Q: The target is small ribosomal subunit protein uS15 from Mesoplasma florum, and the binder is a nanobody. Both chains are numbered sequentially from their first residue.

Target sequence: MISKTRKAEIIKEFGGSEANTGLAEVQIALLTEDIANMTEHLKEHKKDVPTRRTLLKKVAQRRHLLDFLIKKDVNRYKEIIAKLGLRK

Starting nanobody, the first template: QVQLQESGGGLVQAGGSLRLSCAKSGRSYLPYRMGWFRQAPGKEREFVAAIRLGSGRTNYADSVKGRFTILRDKGMNTAYLQMNSLEPEDTAVYYCAARLPAGRGEGEYDFWGQGTQVTVSS

Predicted structure:
């Protein structure tokens, strides 16, 4: 789970202000932080089926937003994958 | 391109303290994990400390536990390393490193700094 402070930092970094939560980049960044946290958690808790299910759901949600972004503005897509270390 | 540059190194007497900082420049990135490593002459680079920036979870090499503290630098979205009770064996070039949240697992870190010298005299 992302702390309030970390979430605000991510929103500011990718949205330009702490109030700008609606951008695809912000949502993708928040999902990516969650996915990273759950991936690390599952290394230590291999039998946590609910968390694994949630992880897979969030990966699918992120893919949907990335597909939206590619269609809308390929340069924004290229920037967000570079900033987060994503592969296409 | 992301550039990392360490600062705060120098010469200090045994028992002294130094604080190393890591500056991030170039493209705007929000790292997931920051790490510190060191390399003494003729030795392999070794792990010192790491912090997960979101949670604050830390780990340390056994040789530095209780003496070194890695802390999040919220203003810079990086980390700094507080080194106390320095010993001559801590003499090395110190490197900061960053991992992006979806970064590859190869090498564990995506970006490395150029290094700063720490020398601890007797």
């Amino acid at each position: 789970m992302i702390s309030k402070t970390r979430k605000a930092e991510i929103i500011k970094e990718f949205g330009g202000s702490e109030a700008n939560t609606g951008l695809a980049e912000v949502q993708i960044a928040l999902l990516t932080e969650d996915i990273a946290n759950m991936t690390e958690h599952l290394k230590e808790h291999k039998k946590d089926v609910p968390t694994r299910r949630t992880l897979l759901k969030k990966v699918a949600q992120r893919r949907h937003l990335l597909d939206f972004l590619i269609k809308k503005d390929v340069n924004r897509y290229k920037e967000i994958i570079a900033k987060l270390g994503l592969r296409k | 391109q992301v550039q990392l540059q360490e600062s705060g190194g120098g010469l200090v007497q045994a028992g002294g303290s130094l604080r190393l900082s890591c500056a991030k420049s170039g493209r705007s990135y929000l790292p997931y994990r920051m790490g510190w490593f060191r390399q003494a002459p003729g030795k392999e680079r070794e792990f010192v400390a790491a912090i997960r920036l979101g949670s604050g979870r830390t780990n340390y090499a056994d040789s530095v536990k209780g003496r070194f503290t890695i802390l999040r630098d919220k203003g810079m979205n990086t980390a700094y390393l507080q080194m106390n009770s320095l010993e001559p064996e801590d003499t090395a070039v110190y490197y900061c490193a960053a991992r992006l949240p979806a970064g590859r697992g190869e090498g564990e870190y995506d970006f490395w700094g150029q290094g700063t010298q720490v020398t601890v005299s007797s």

A: All the structures and binding outcomes discussed here are computed; none has been measured.

Q: The first variant carries two mutations, R33S in CDR1 and G54R in CDR2. How does it fare?

A: It is predicted to bind much more weakly, so the template stays as it is. In the template, binder R33 makes only a light contact with target E40, and G54 lies close to target S3, R6 and E33. The variant has no reliably modelled placement, so its new contacts can't be read. One plausible problem is size: arginine is far larger than glycine and has to fit where the chains already run close. The two mutations came together, so neither can be blamed alone.

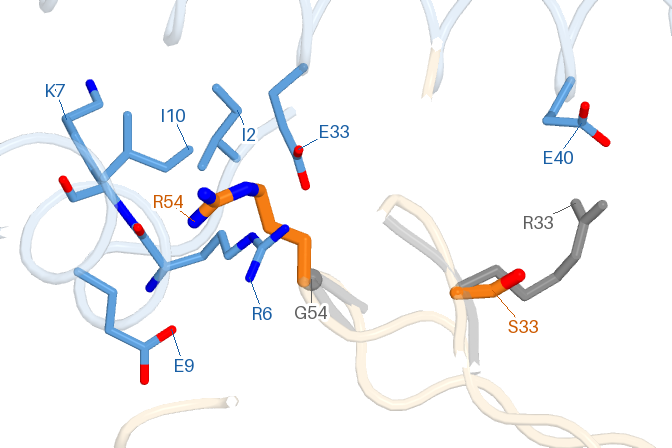
R33S and G54R laid onto the earlier design's pose, with the old side chains gray, the new ones orange and target residues such as R6, E33 and E40 blue. Only one of the repeated predictions is pictured each time, with dashes for its possible hydrogen bonds; a bond that most other predictions lack is treated as absent in the text.

Q: On the same template, what about L53I in CDR2 with A102G in CDR3?

A: This pair is computed to be strongly unfavorable, and neither mutation is kept. Binder A102 packs against target L86, and its backbone hydrogen-bonds with the backbone of L84. L53 only grazes R6. The model gives no dependable position for the variant. Glycine lacks the methyl group that alanine rests on L86, which may be part of the cost, but L53I could also contribute.

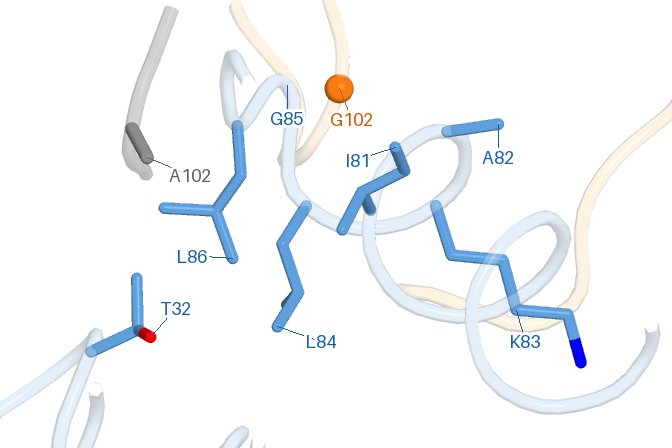
A102G laid onto the earlier design's pose, near target L84, G85 and L86.

Q: Next come two neighbors in CDR3, P101Y and A102N, again on the starting template. What is the outcome?

A: The predicted effect is negative, and large. P101 packs on target T32 and L84, right beside the A102 contacts with L84 and L86. Once both residues change, the binding arrangement can no longer be modelled with confidence. Both new side chains are bulkier than the ones they replace, so crowding is a reasonable inference. The pair doesn't show which change matters more, and the template is unchanged.

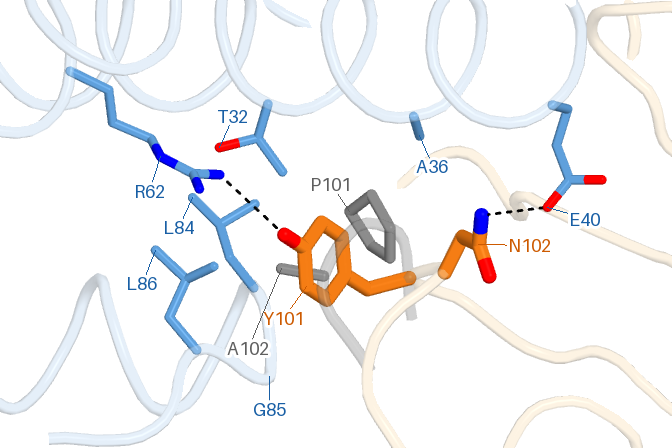
P101Y and A102N, with target residues including T32, L84 and L86.

Q: And S28R in CDR1 combined with G54R in CDR2?

A: Predicted binding is far weaker, so the template keeps S28 and G54. S28 starts with a hydrogen bond to target E13, while G54 sits near S3, R6 and E33. No trustworthy contacts are available for either arginine. Charge alone doesn't account for the result, since an arginine at 28 could in principle attract E13. The bulk added at 54 is a possible factor, but this variant doesn't separate the two mutations.

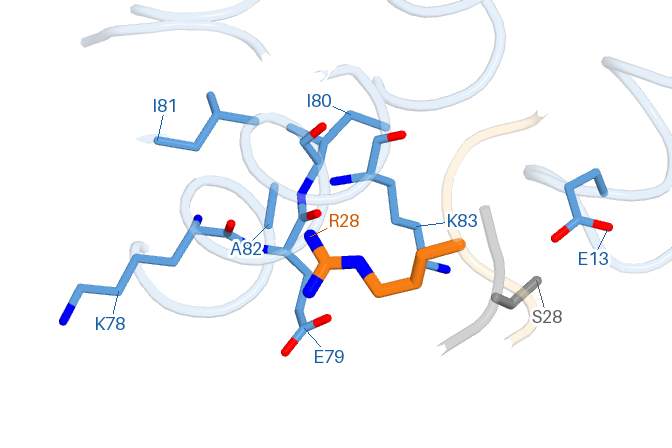
S28R laid onto the earlier design's pose, near target E13, A82 and K83.

Q: D110N is a single mutation, late in CDR3. Does it change anything?

A: Yes: it is a much poorer predicted binder, and D110 stays. That is hard to explain from the interface, because D110 has no steady contact with the target to lose. The mutation removes a negative charge, yet the contacts give no reason for so large an effect. The modelled placement of the variant is itself uncertain.

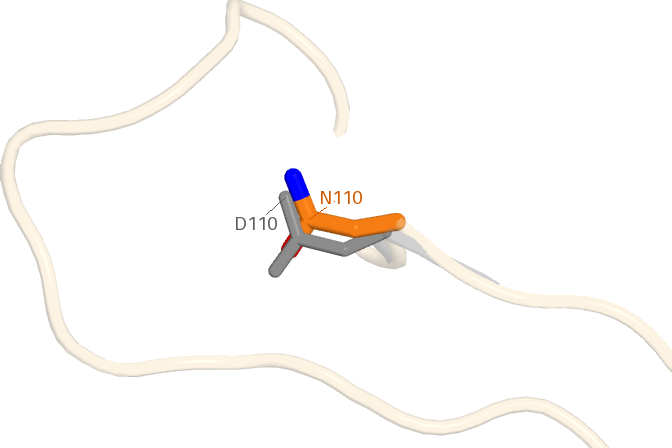
D110N laid onto the earlier design's pose, where no target residue is close enough to be drawn.

Q: What if G54 in CDR2 becomes tyrosine, with nothing else altered?

A: G54Y is computed to be highly unfavorable, and the template doesn't move. This time the mutation stands alone, so the predicted loss belongs to position 54. Glycine lies near target S3, R6 and E33 without packing firmly on any of them. Tyrosine brings a large ring into that space, and the likeliest reading is that it doesn't fit, although the model offers no firm pose to confirm this.

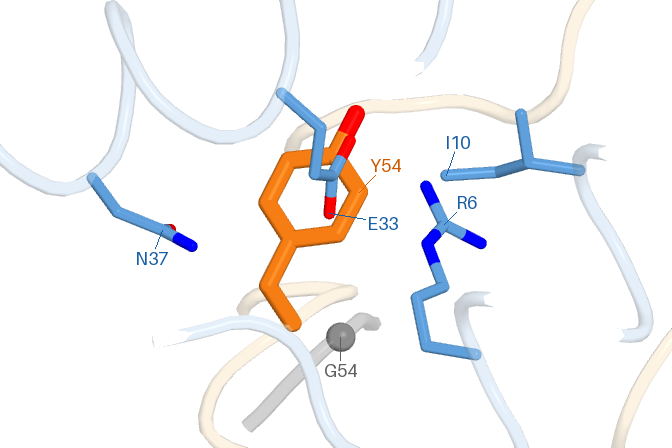
G54Y laid onto the earlier design's pose, near target R6, I10, E33 and N37.

Q: A102Q is another single mutation, in CDR3. How does it compare with the template?

A: It is predicted to bind much more weakly, and A102 is retained. Here the new contacts can be read. Q102 packs on target G85 and L86, but the backbone hydrogen bond with L84 is gone. Elsewhere, binder R27 loses its salt bridge with E79, while L30 gains packing on L84 and a backbone hydrogen bond with K83. Glutamine's longer side chain may disturb the close backbone pairing that alanine allows.

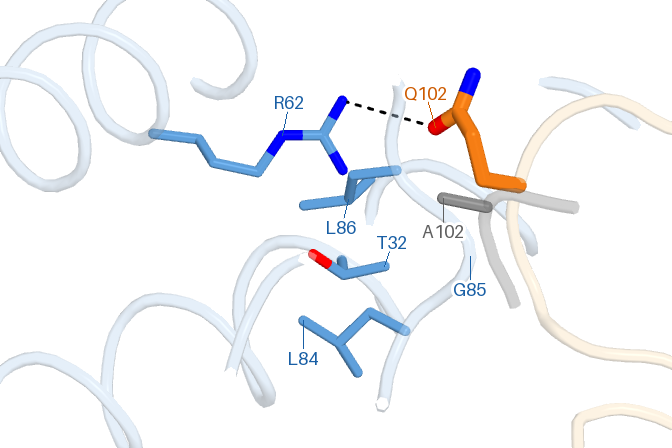
A102Q, with target L84, G85 and L86 among the residues drawn.

Q: Now Y32F in CDR1 together with P101L in CDR3, still on the starting template?

A: The outcome is a large predicted loss, and both original residues remain. Y32 packs on target E33, A36 and E40 and hydrogen-bonds to N37; P101 packs on T32 and L84. Phenylalanine keeps the ring but has no hydroxyl, so its side chain can't replace the bond to N37. That may contribute, but P101L changes a second contact point, and the model doesn't settle on a pose that would show what each does.

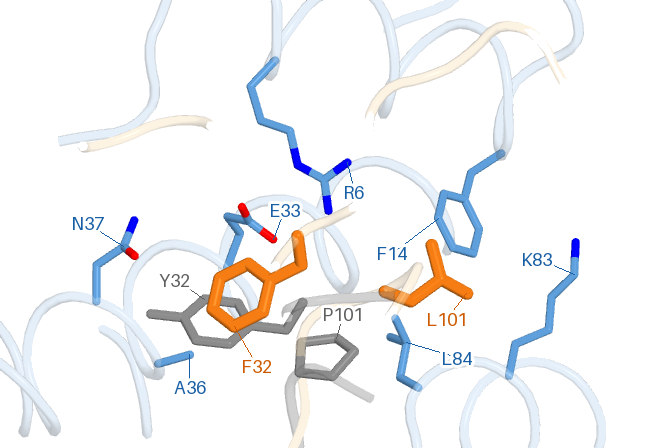
Y32F and P101L, with target residues including E33, N37 and L84.

Q: Y29K in CDR1 and L100Y in CDR3 are tried together. What happens?

A: Predicted binding is much weaker, and the template again stands. Y29 packs on target A82 and K83, and L100 on L84 and G85. Lysine would place a positive charge next to K83, so repulsion is a fair inference for that half of the pair. The effect of L100Y can't be isolated, and neither new side chain has a confidently modelled position.

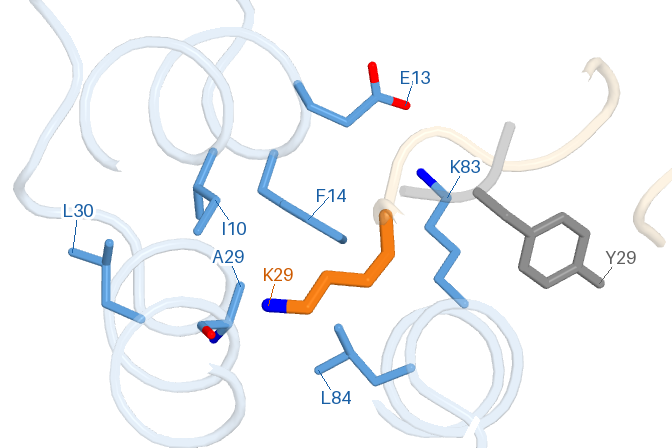
Y29K laid onto the earlier design's pose, near target E13, K83 and L84.

Q: The next pair is G26Y in CDR1 and R52K in CDR2. Is it any different from the template?

A: It is a better predicted binder, by a plain margin, and it becomes the new template with Y26 and K52. Position 26 has no steady target contact before or after. R52 packs on target E40 and forms a salt bridge with it; K52 keeps the salt bridge and adds a hydrogen bond to N37. Y32 also gains a hydrogen bond to E40, while R27 loses its salt bridge with E79. Lysine retains the positive charge that suits E40, but the gain can't be credited to either mutation alone.

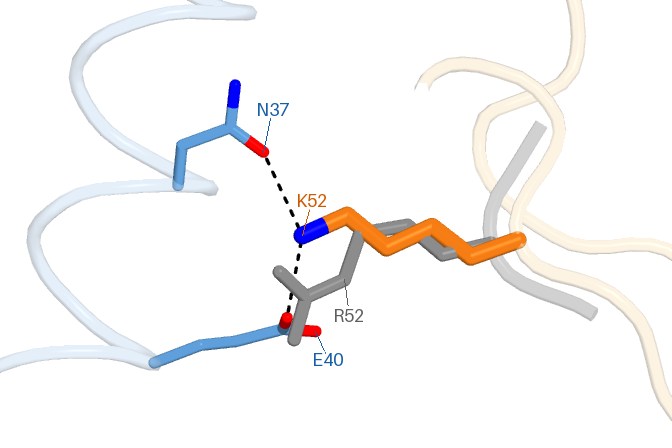
R52K, with target N37 and E40.

Q: With Y26 and K52 in place, what do the CDR1 mutations Y32V and R33Y do?

A: Together they are computed to be strongly unfavorable, so neither is carried forward. Y32 had packed on target E33, A36 and E40 and hydrogen-bonded to N37 and E40; V32 merely brushes R6 and E33. R33 had a salt bridge with E40, which Y33 replaces with a hydrogen bond. L30 gains packing on A29 and a backbone hydrogen bond with K83 but leaves R6, and S28 now packs on K83. Valine is probably too small and too nonpolar to do the work of tyrosine here, though R33Y may share the cost.

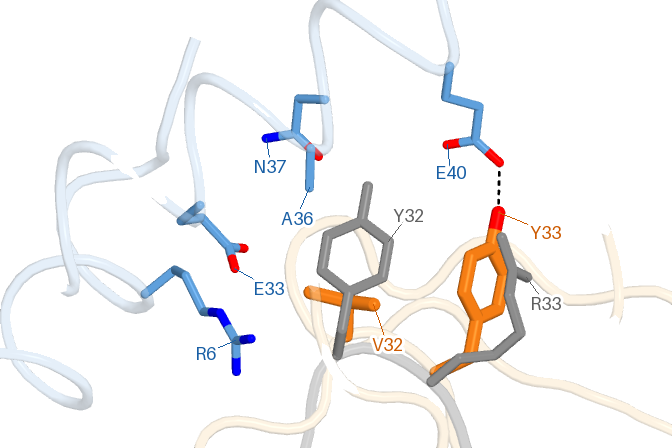
Y32V and R33Y, with target residues including E33, N37 and E40.

Q: How about Y32D in CDR1 alongside K52R in CDR2?

A: The predicted effect is negative and large; Y32 and K52 stay. Before the change, Y32 packs among target E33, A36 and E40 with hydrogen bonds to N37 and E40, and K52 contacts N37 and E40. Aspartate is negatively charged and would sit near two glutamates, so repulsion is likely. K52R restores the starting residue, but its share is unknown, and the variant's contacts are too uncertain to read.

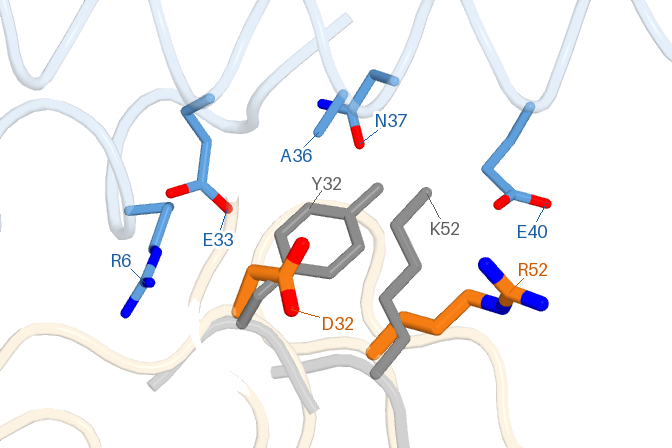
Y32D and K52R, with target residues including E33, N37 and E40.

Q: Y29F is a single mutation in CDR1. What does removing that hydroxyl do?

A: Predicted binding is stronger, by a plain step, and F29 joins the template. The ring packs on target K83 both before and after. Around it, L30 gains packing on L84 and a backbone hydrogen bond with K83, though it gives up its contact with R6. Binder R104 also no longer sits so close to the like-charged R87. A less polar ring may suit this packed position better.

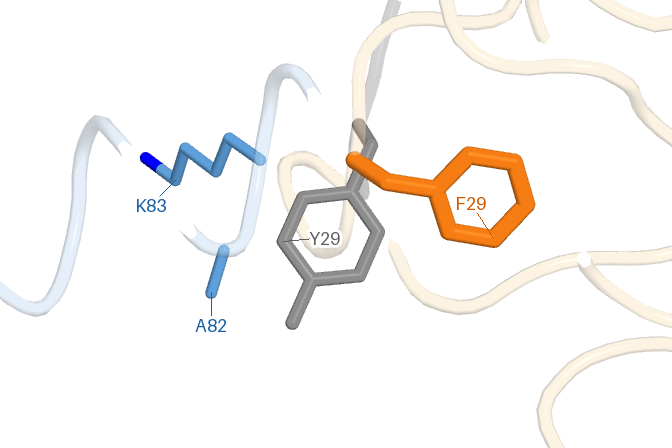
Y29F, with target A82 and K83.

Q: On the template with F29, P101W is tried alone in CDR3. Its outcome?

A: P101W is a far poorer predicted binder, so the proline is kept. P101 packs on target T32 and L84, and tryptophan would need much more room there. Crowding is the simplest inference, but the computed pose is too unsure to show where the large ring goes. Because this is a single mutation, the predicted loss can be assigned to position 101.

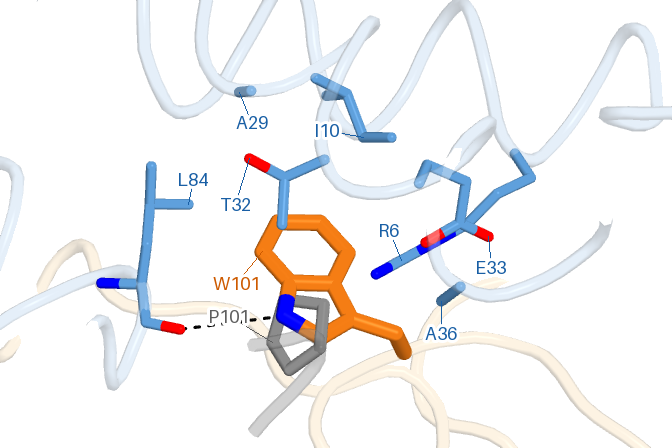
P101W, with target residues including T32, A36 and L84.

Q: S28T in CDR1 is now paired with D110N in CDR3. How does this variant do?

A: It is predicted to bind more tightly, again by a plain margin, and T28 and N110 enter the template. S28 lightly touches target K83; T28 lightly touches both E13 and K83. N110, like D110, has no steady target contact. In the framework, the backbone of G75 gains a hydrogen bond to E9. These modest changes don't fully explain the gain, nor do they show why D110N is unfavorable alone on the starting template but acceptable in this combination.

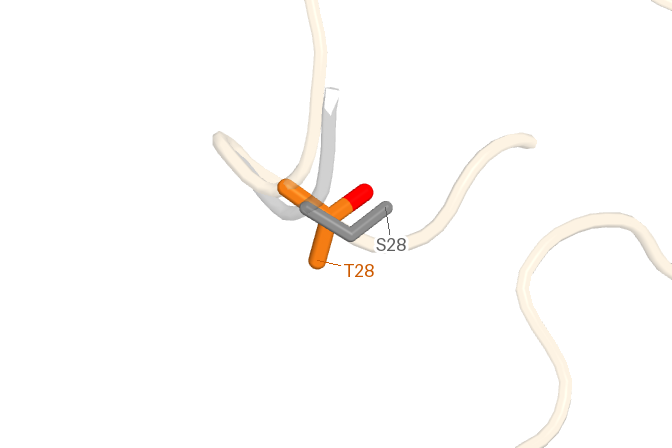
S28T, where no target residue is close enough to be drawn.

Q: What does F29Y do, now that the template also has T28 and N110?

A: Reversing that mutation is computed to be highly unfavorable, so F29 remains. F29 packs on target K83, while the position of Y29 in this variant isn't modelled dependably. The only change is the added hydroxyl, which suggests that extra polarity is unwelcome here. The contacts alone don't explain why the loss is so large.

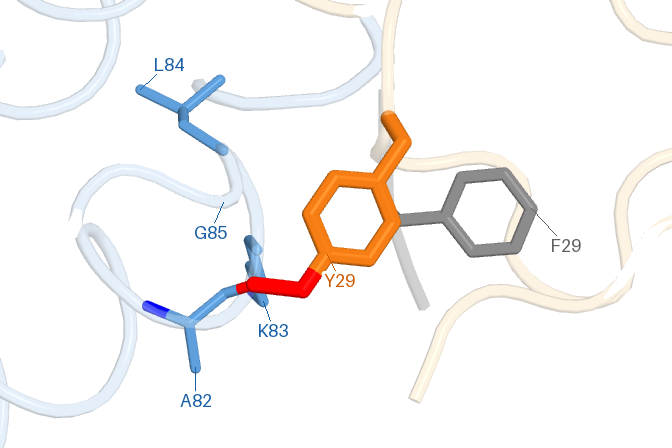
F29Y, with target residues including K83 and L84.

Q: Two prolines come next, L100P and R104P, both in CDR3. What is predicted?

A: Much weaker binding, and the template is unchanged. L100 packs on target L84 and G85, but P100 reaches only G85. R104 packs on R87 despite their like charges; P104 instead lies lightly against V59. The whole binder shifts, and Y32 loses its hydrogen bond to E40. Proline's smaller side chain may cover L84 less well than leucine does, but the two mutations can't be separated.

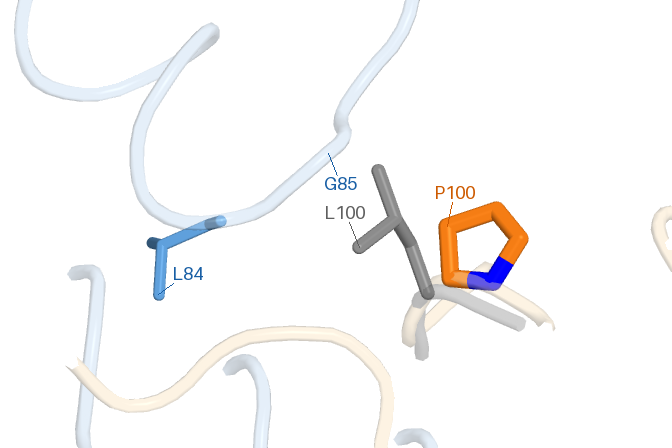
L100P with the old binder laid onto the new pose, near target L84 and G85.

Q: And R27L with Y32I, both in CDR1?

A: This pair is predicted to bind far more weakly, and both residues are retained. R27 packs on target E13, and its backbone hydrogen-bonds to K83. Y32 packs on E33, A36 and E40, and its side chain hydrogen-bonds to N37 and E40. Isoleucine can't form side-chain hydrogen bonds, a likely weakness at 32. R27L may add to the loss, and no secure placement shows how the variant would sit.

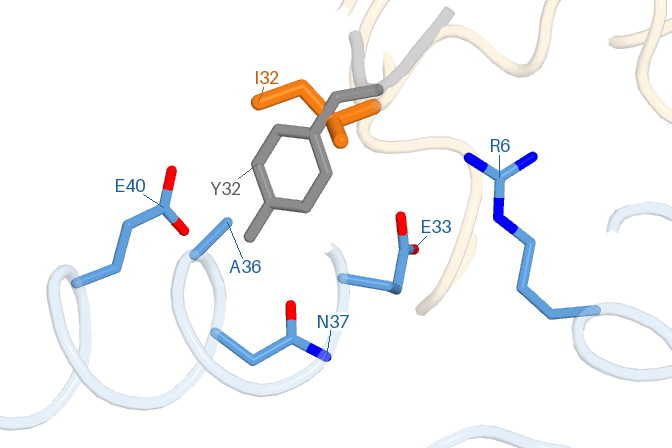
Y32I laid onto the earlier design's pose, near target E33, N37 and E40.

Q: The last variant joins F29N in CDR1 with G54S in CDR2. Where does it land?

A: Well below the template: the predicted effect is strongly negative. F29 packs on target K83, and G54 lies near S3, R6 and E33. Asparagine is polar and has no aromatic ring, so it is probably a poor substitute at 29. Serine is small, and its part in the result can't be judged from this pair. Neither residue has a reliable modelled contact.

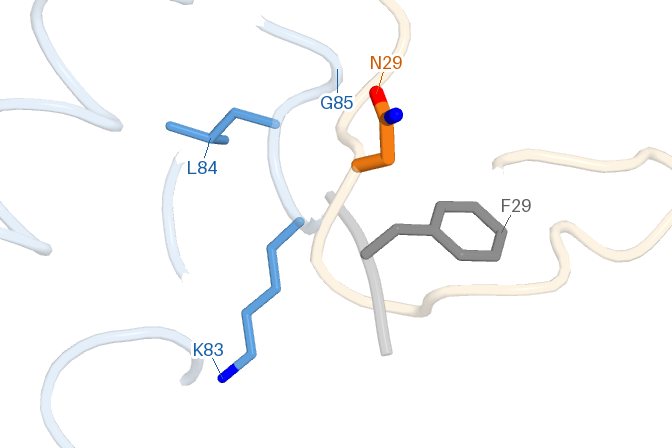
F29N, with target K83, L84 and G85.

Q: Which design is the overall best, then?

A: It is the S28T and D110N variant, built on the two earlier gains. Relative to the start it carries G26Y, S28T, Y29F, R52K and D110N, and it is predicted to bind far more tightly than the starting nanobody, with a confidently modelled interface.

Final nanobody: QVQLQESGGGLVQAGGSLRLSCAKSYRTFLPYRMGWFRQAPGKEREFVAAIKLGSGRTNYADSVKGRFTILRDKGMNTAYLQMNSLEPEDTAVYYCAARLPAGRGEGEYNFWGQGTQVTVSS

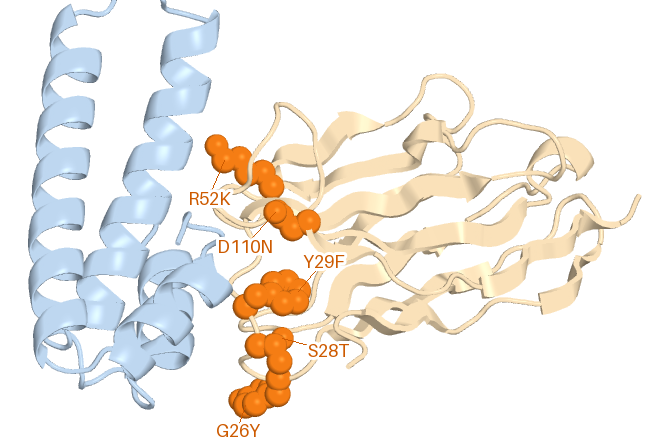
The whole final complex, with the target pale blue, the binder pale orange and the side chains that differ from the start shown as orange spheres.

Q: What does this target want from a binder?

A: The predictions favor three connected patches. In the first, binder F29 packs on target K83 while L30 covers I10, F14 and L84. An aromatic, nonpolar side chain is favored at 29: phenylalanine beats tyrosine in both directions, and lysine and asparagine fail in pairs.

In the second, Y32 packs among E33, A36 and E40 and hydrogen-bonds to N37 and E40. Phenylalanine, valine, aspartate and isoleucine at 32 all appear in losing variants, though never alone. Positive charge at 33 and 52 suits E40. Lysine at 52 is present in the best design, but its advantage over arginine is never isolated.

In the third, CDR3 lies against the end of the target chain. The predictions favor compact residues here: P101 on T32 and L84, and A102 on L84, G85 and L86. Tryptophan at 101 and glutamine at 102 each fail alone. L100 also packs on L84 and G85, and its two replacements fail only in company.

Other modelled salt bridges, K24 with E13, R72 with E9 and E106 with K43, are worth keeping, although no variant tests them. At 54, glycine is the safest choice: tyrosine fails alone, and arginine and serine fail in pairs. What to avoid is bulk at 54, 101 and 102, and added polarity or positive charge at 29. Position 110 calls for caution, since the predicted effect of D110N depends on what surrounds it.